A helical minibinder against a DUF995 domain-containing protein

The binder covers a patch of beta strands and adjoining loops on a DUF995 domain-containing protein from Alphaproteobacteria. Tyrosines lie among small residues such as glycine, alanine and serine, and several acidic side chains share the surface.

Target sequence: MFHRISATLLLAVMAGPVMAQTLATGAEITAAISDNTVQGSMTASGAYTEFYAADGTIKGDGYTGTWTVEGDTMCFSYGEAPDCWNVRIDGEAVTWVQDGADGGTGTIVAGNPNNF

Starting binder sequence: QETEMQRQLRELIEKARDVLEKVFAKHDYDDLPDDVQAQVDALEALVERYENGKAKASDLRPLGYASLTLRSVA

The predicted pose of the binder on its target:
């Protein structure tokens, strides 16, 4: 009687997705966002797609603004006082967090595909 | 005096009206796919906010987005 090989094969351990992401550091924000596009939706204002140039320019379709990283936040200005958000980053997925609450989502897309 | 934000809102509203006109010149609303109808509704609501004096900087993003997505339908 020969031993069966253990069915340890099942295995294909899908490292389950990391579901609970901590807030990104300023360095992580810069690395993920700079010279890339994010498209998604904000709870308060709706859908968006914006290119975040490394020089601190926000480029949208027909409009511009400025972005900065202040500590561990990303700050946006469109001619008004900066509006600053924390970010959770999971691969290409971002969640915008302000005042301890999720306020929007997005997907990071490489480069400037809309040529804004 | 018009601020930069106000100028950008005005210019995006002009683009929004133009895109909506082109979409309706080519299509009946009821014949549009559900997701396109939703984008038309969102853009019309943003135009209405501007016409009612309620538009603000946070409206720039959805104005740009809806105009961009509807341009392929126009």
């Amino acid at each position: 009687m020969f031993h069966r090989i253990s069915a340890t094969l099942l295995l294909a351990v899908m490292a389950g997705p990391v579901m609970a992401q901590t807030l990104a550091t300023g360095a992580e924000i810069t690395a993920a966002i700079s010279d890339n596009t994010v498209q998604g939706s904000m709870t308060a204002s709706g859908a968006y797609t914006e290119f975040y140039a490394a020089d601190g320019t926000i480029k949208g379709d027909g409009y511009t603004g400025t972005w900065t990283v202040e500590g561990d936040t990303m700050c946006f200005s469109y001619g008004e006082a900066p509006d600053c958000w924390n970010v959770r980053i999971d691969g290409e997925a971002v969640t915008w967090v302000q005042d301890g609450a999720d306020g929007g989502t997005g997907t990071i897309v490489a480069g400037n595909p809309n040529n804004f | 005096q018009e601020t930069e934000m106000q100028r950008q809102l005005r210019e995006l509203i002009e683009k929004a009206r133009d895109v909506l006109e082109k979409v309706f010149a080519k299509h009946d609303y009821d014949d549009l796919p559900d997701d396109v109808q939703a984008q038309v509704d969102a853009l019309e609501a943003l135009v209405e906010r501007y016409e009612n004096g309620k538009a603000k900087a946070s409206d720039l993003r959805p104005l740009g987005y809806a105009s961009l997505t509807l341009r392929s339908v126009a």

Every structure and binding outcome described here is computed, and none has been measured.

At the start, the binder's first helix rests Q8 on target Y63 and L12 on target G62 and Y63, with Q8 also hydrogen bonding to the backbone of target T64. The third helix supplies most of the interface, from A57 beside target E80 to L68 on target D61 and F116 and R71 in a salt bridge with that same aspartate. Each variant carries one binder mutation and is compared with the parent sequence, the best design up to that point.

A57→R replaces a third-helix alanine that rests against target E80. The mutation is predicted to make the binder bind worse. No reliable pose emerges, so contacts cannot explain the loss, although the long side chain may be hard to fit even beside an opposite charge.

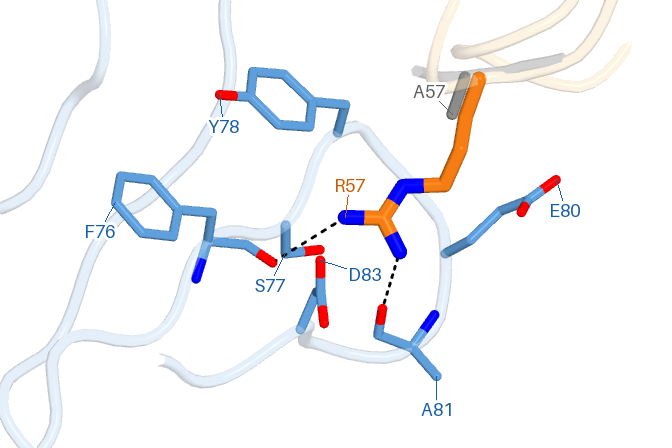
Binder A57→R, with the old side chain in gray, the new one in orange and target residues, including Y78, E80 and D83, in blue. In every panel, a dashed line is a polar contact in that particular model; the description keeps to bonds found in a majority of the models.

G64→V adds a branched side chain where the third helix only grazes target D61 and Y63. Swapping it in is expected to leave a far weaker binder. The complex cannot be modelled with confidence; plausibly, glycine permits a close approach that valine obstructs.

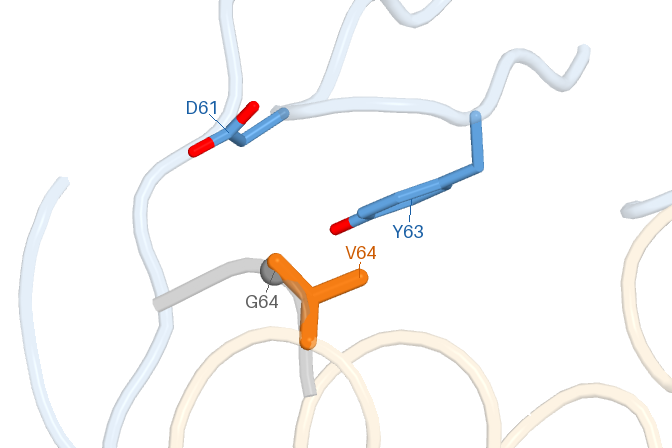
Binder G64→V beside target D61 and Y63.

L60→W changes a third-helix leucine that lies against target Y63 and Y78. What it produces in the prediction is much weaker binding. There is no dependable structure to inspect, but the space by these tyrosines may be too small for an indole ring.

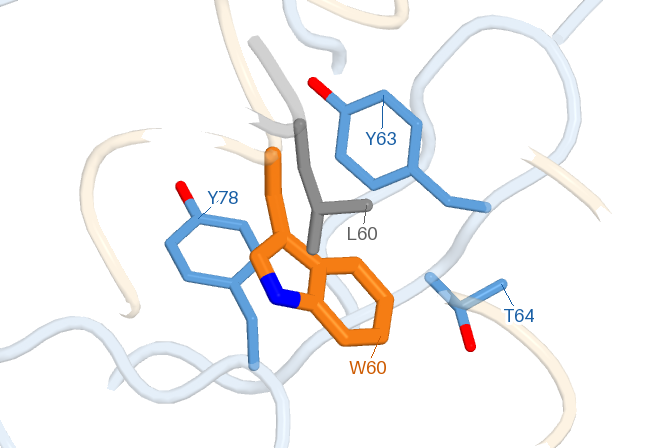
Binder L60→W with target Y63, T64 and Y78.

K15→Y alters a first-helix lysine that lightly brushes target G62. This variant is computed to bind worse. Its placement on the target is uncertain, leaving open whether the lost charge or the added ring is responsible.

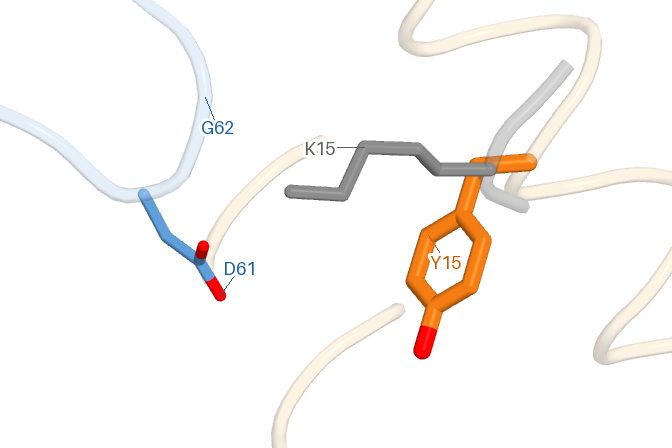
Binder K15→Y near target D61 and G62.

R61→H replaces a third-helix arginine that contacts target Y48, forms a salt bridge with target E50 and hydrogen bonds to target Y78. The swap leaves a predicted binder about as good as before, and the parent sequence stays. Histidine lies against target Y48, Y63 and Y78 and hydrogen bonds to E50 and Y78, which may offset the missing salt bridge.

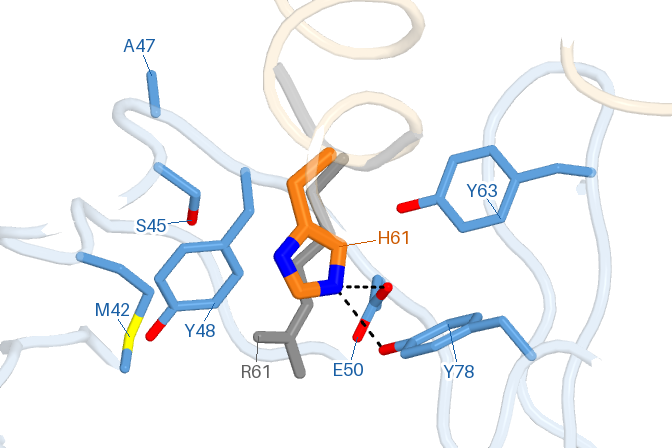
Binder R61→H among target Y48, E50, Y63 and Y78.

K15→R exchanges the lysine skimming target G62 for another positive residue. The result is tighter predicted binding, and this variant becomes the parent sequence. Arginine lies along target D61, forming a salt bridge with its side chain and a hydrogen bond to its backbone. The broad guanidinium group probably engages this loop in a way the lysine does not.

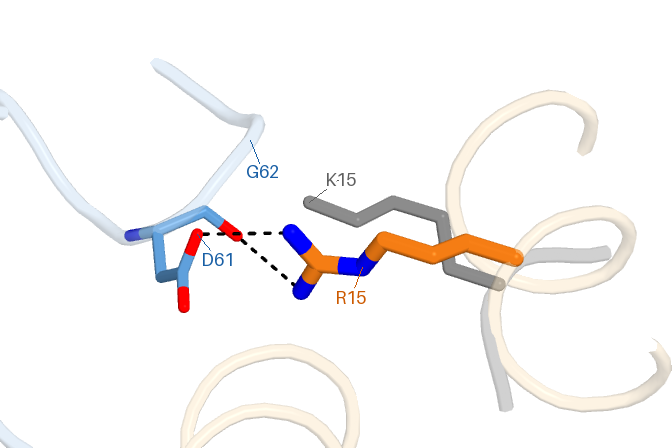
Binder K15→R near target D61 and G62.

R15→H puts a shorter, mostly neutral side chain in place of the arginine holding target D61. The mutation is modelled to worsen binding. Histidine finds no lasting partner on the target, and although binder Y65 picks up contact with target T49, this apparently does not repay the loss at D61.

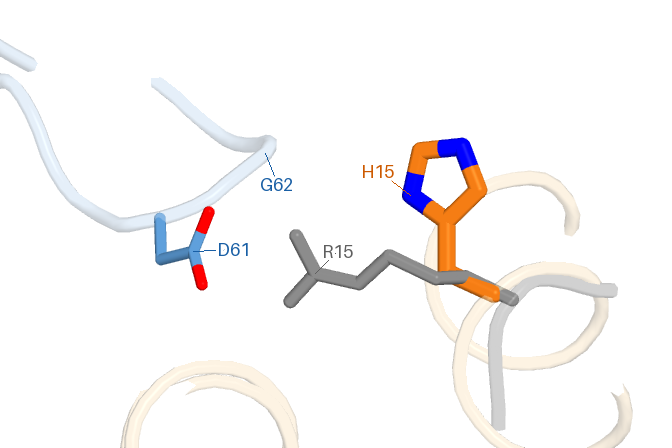
Binder R15→H near target D61 and G62.

R61→P removes the arginine that touches target Y48 and bonds to target E50 and Y78. Swapping in proline is predicted to give a far stronger binder, and it joins R15 in the parent sequence. Its ring sits against target E50, Y63 and Y78, while binder P62 gains contact with target G46. A compact ring and a restricted backbone may suit this tyrosine-lined site better than a flexible side chain whose polar bonds must compete with water.

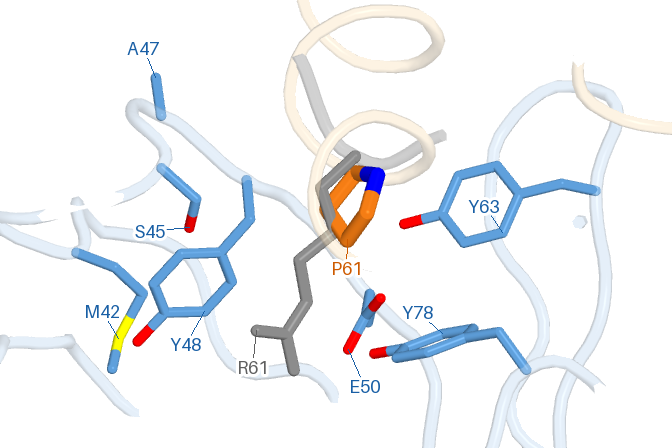
Binder R61→P among target Y48, E50, Y63 and Y78.

Y65→I changes a third-helix tyrosine lying over target strand residues A47 and Y48. What follows is much weaker computed binding. Isoleucine touches target Y48 and T49, and binder M5 reaches target G79, but binder P61 loses target Y78 and binder P62 loses target G46. Trading a flat ring for a branched side chain seems to unsettle the neighbouring turn of helix.

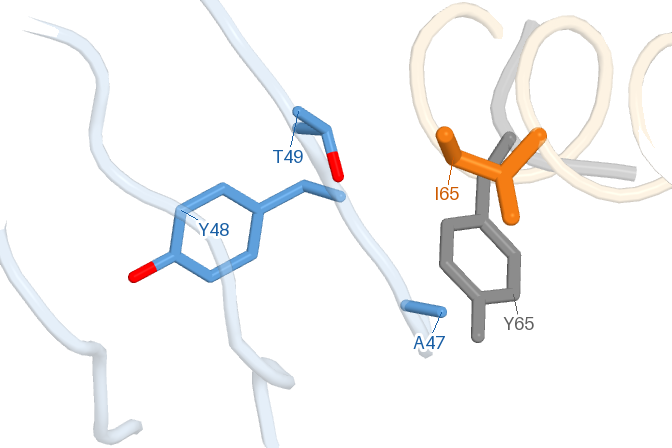
Binder Y65→I over target A47, Y48 and T49.

S67→I replaces a third-helix serine that has no persistent contact with the target. The variant is predicted to bind better and becomes the parent sequence. Isoleucine only grazes target D61, while binder R15 gives up its packing and backbone hydrogen bond there. These contacts do not explain the gain.

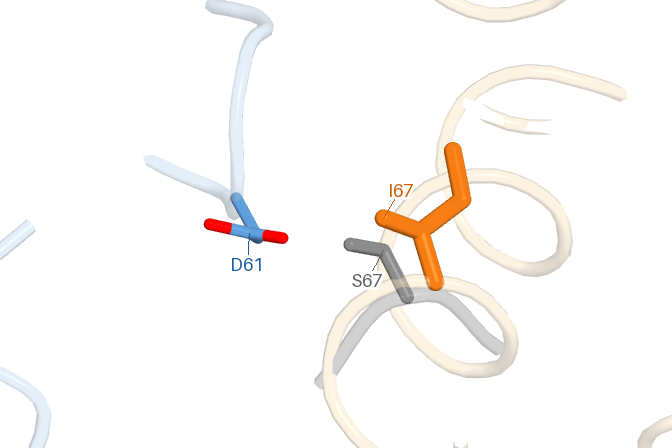
Binder S67→I beside target D61.

R15→S shortens the first-helix arginine, which now merely brushes target G62. The swap is expected to leave a roughly equal binder and is not carried forward. Serine makes no stable target contact, while the backbone of binder L68 gains a hydrogen bond to target D61. With its earlier hold on D61 gone, the arginine probably has little left to contribute.

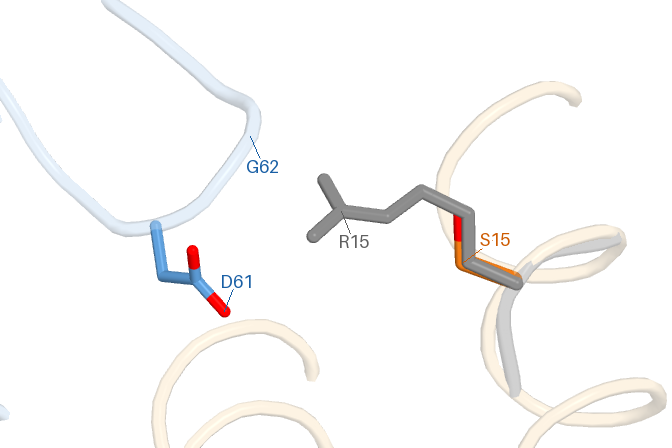
Binder R15→S near target D61 and G62.

R15→N substitutes a neutral amide for the same arginine at the edge of target G62. Predicted binding is essentially unaltered, and the parent sequence keeps R15. Asparagine also has no consistent target partner, supporting the inference that this position matters less once I67 is present.

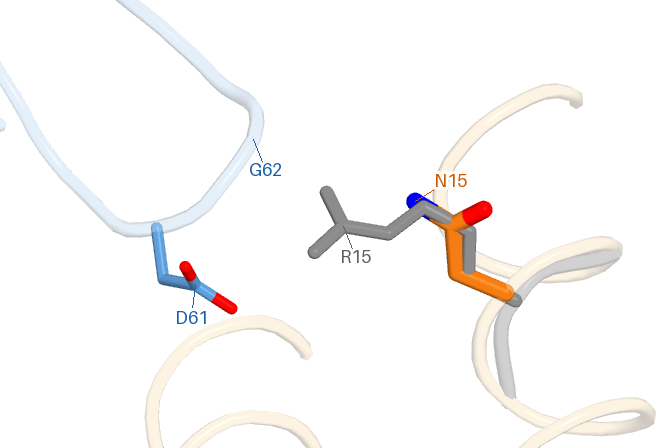
Binder R15→N near target D61 and G62.

P62→S replaces a third-helix proline seated on target S45 and G46. The mutation makes the modelled binding worse. Serine hydrogen bonds to the backbone of target S45, and binder A57 gains contact with target Y78, but the packing that the ring supplied is gone. Proline's shape or rigidity is probably worth more than the new bond.

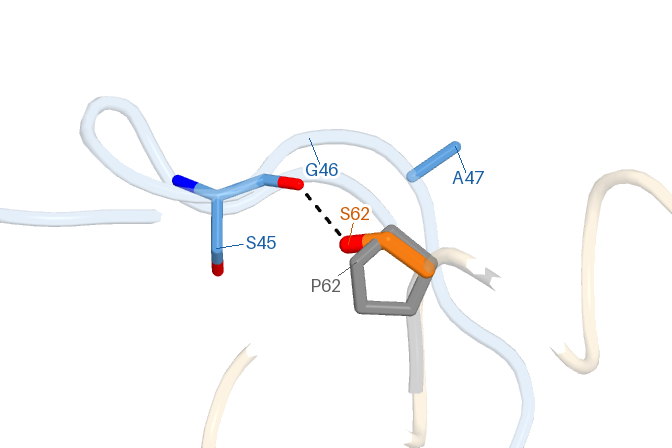
Binder P62→S with target S45, G46 and A47.

Y65→V puts a small branched residue in place of the tyrosine, which in this parent sequence spans target Q39, A47, Y48 and T49. The swap is predicted to leave a far weaker binder. Valine keeps all these partners except Q39, but binder A57, P61 and P62 lose target E80, Y78 and S45, respectively. As with isoleucine, the effect spreads, suggesting that the aromatic ring helps seat the helix.

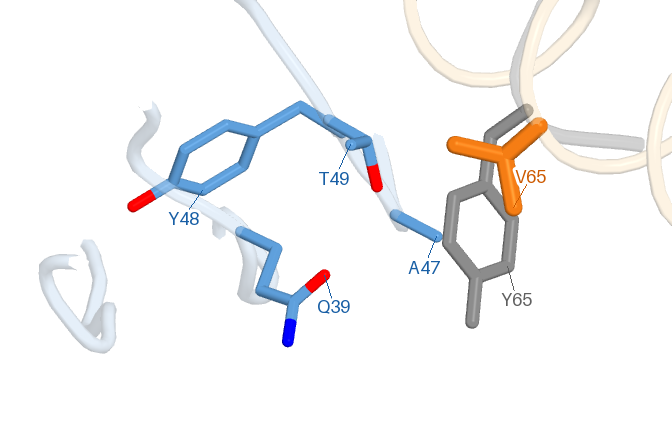
Binder Y65→V with target Q39, A47, Y48 and T49.

P62→Q introduces a long polar side chain where proline meets target S45 and G46. It produces much weaker predicted binding. Glutamine still touches both residues and hydrogen bonds to S45, and binder A57 gains target Y78. The contacts alone do not account for the loss, which may reflect the backbone restraint that both glutamine and serine lack.

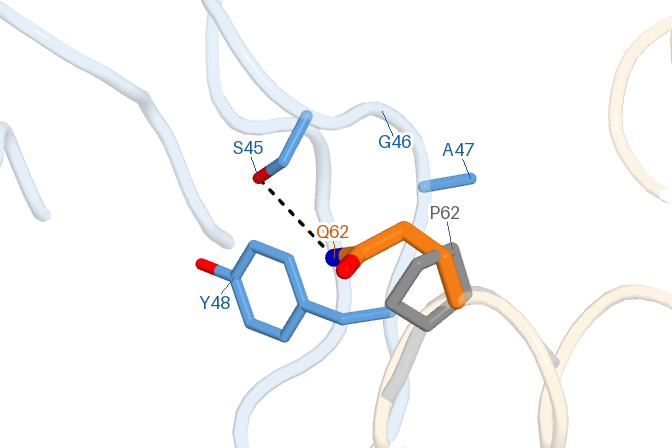
Binder P62→Q with target S45, G46, A47 and Y48.

Y65→W enlarges the aromatic residue covering target Q39, A47, Y48 and T49. This variant is computed to bind worse. Tryptophan retains those partners, but binder L68 parts from target F116. The larger ring seems to imitate tyrosine better than the branched residues do, while perhaps displacing the next turn of helix.

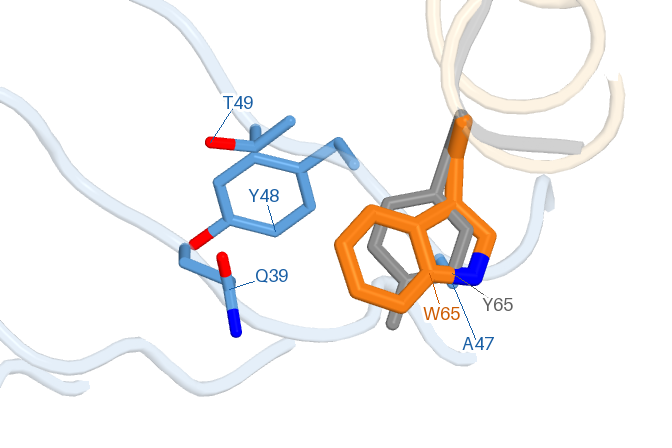
Binder Y65→W with target Q39, A47, Y48 and T49.

A57→S adds a hydroxyl to the alanine beside target E80. Swapping it in is expected to leave about as good a binder, and the parent sequence is unchanged. Serine keeps the contact and adds a hydrogen bond to E80, which may do little more than replace bonds to water.

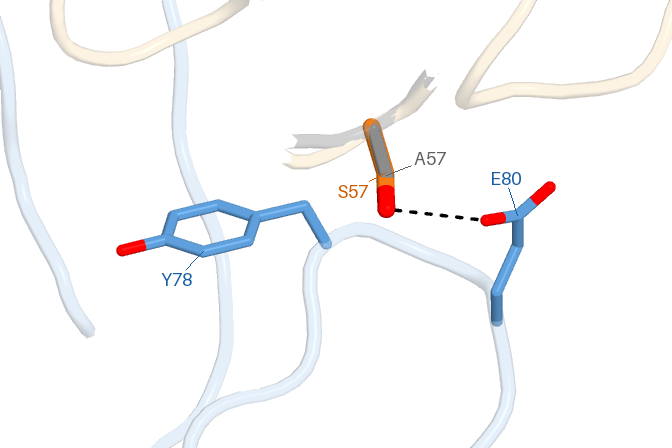
Binder A57→S beside target Y78 and E80.

The best design overall is K15→R/R61→P/S67→I. It is predicted to bind far better than the starting sequence, and its interface is modelled with confidence.

Final binder sequence: QETEMQRQLRELIERARDVLEKVFAKHDYDDLPDDVQAQVDALEALVERYENGKAKASDLPPLGYAILTLRSVA

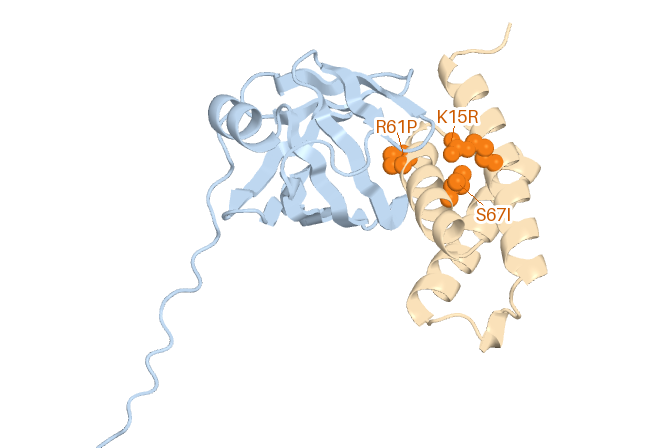
The whole final complex, with the target in pale blue, the binder in pale orange and the side chains of K15→R/R61→P/S67→I as orange spheres.

Against this target, the predictions favor a closely fitted third helix. They prefer a small residue at binder position 57 beside target E80, leucine at 60 and proline at 61 against target Y63 and Y78, and another proline at 62 over target S45 and G46. Glycine suits binder position 64, and tyrosine suits 65, where it spans target Q39, A47, Y48 and T49. Binder M5, Q8, L12, L68 and R71 complete the modelled interface, although no variant tests them. Isoleucine is favored over serine at binder position 67 for reasons that remain unclear, and arginine at 15 appears useful only while it engages target D61.

The predictions disfavor added bulk at binder positions 57, 60 and 64, polar replacements for P62, and either branched aliphatic residues or a larger ring at 65. In the centre of this site they reward compact, well-matched shapes more consistently than extra hydrogen bonds or complementary charge.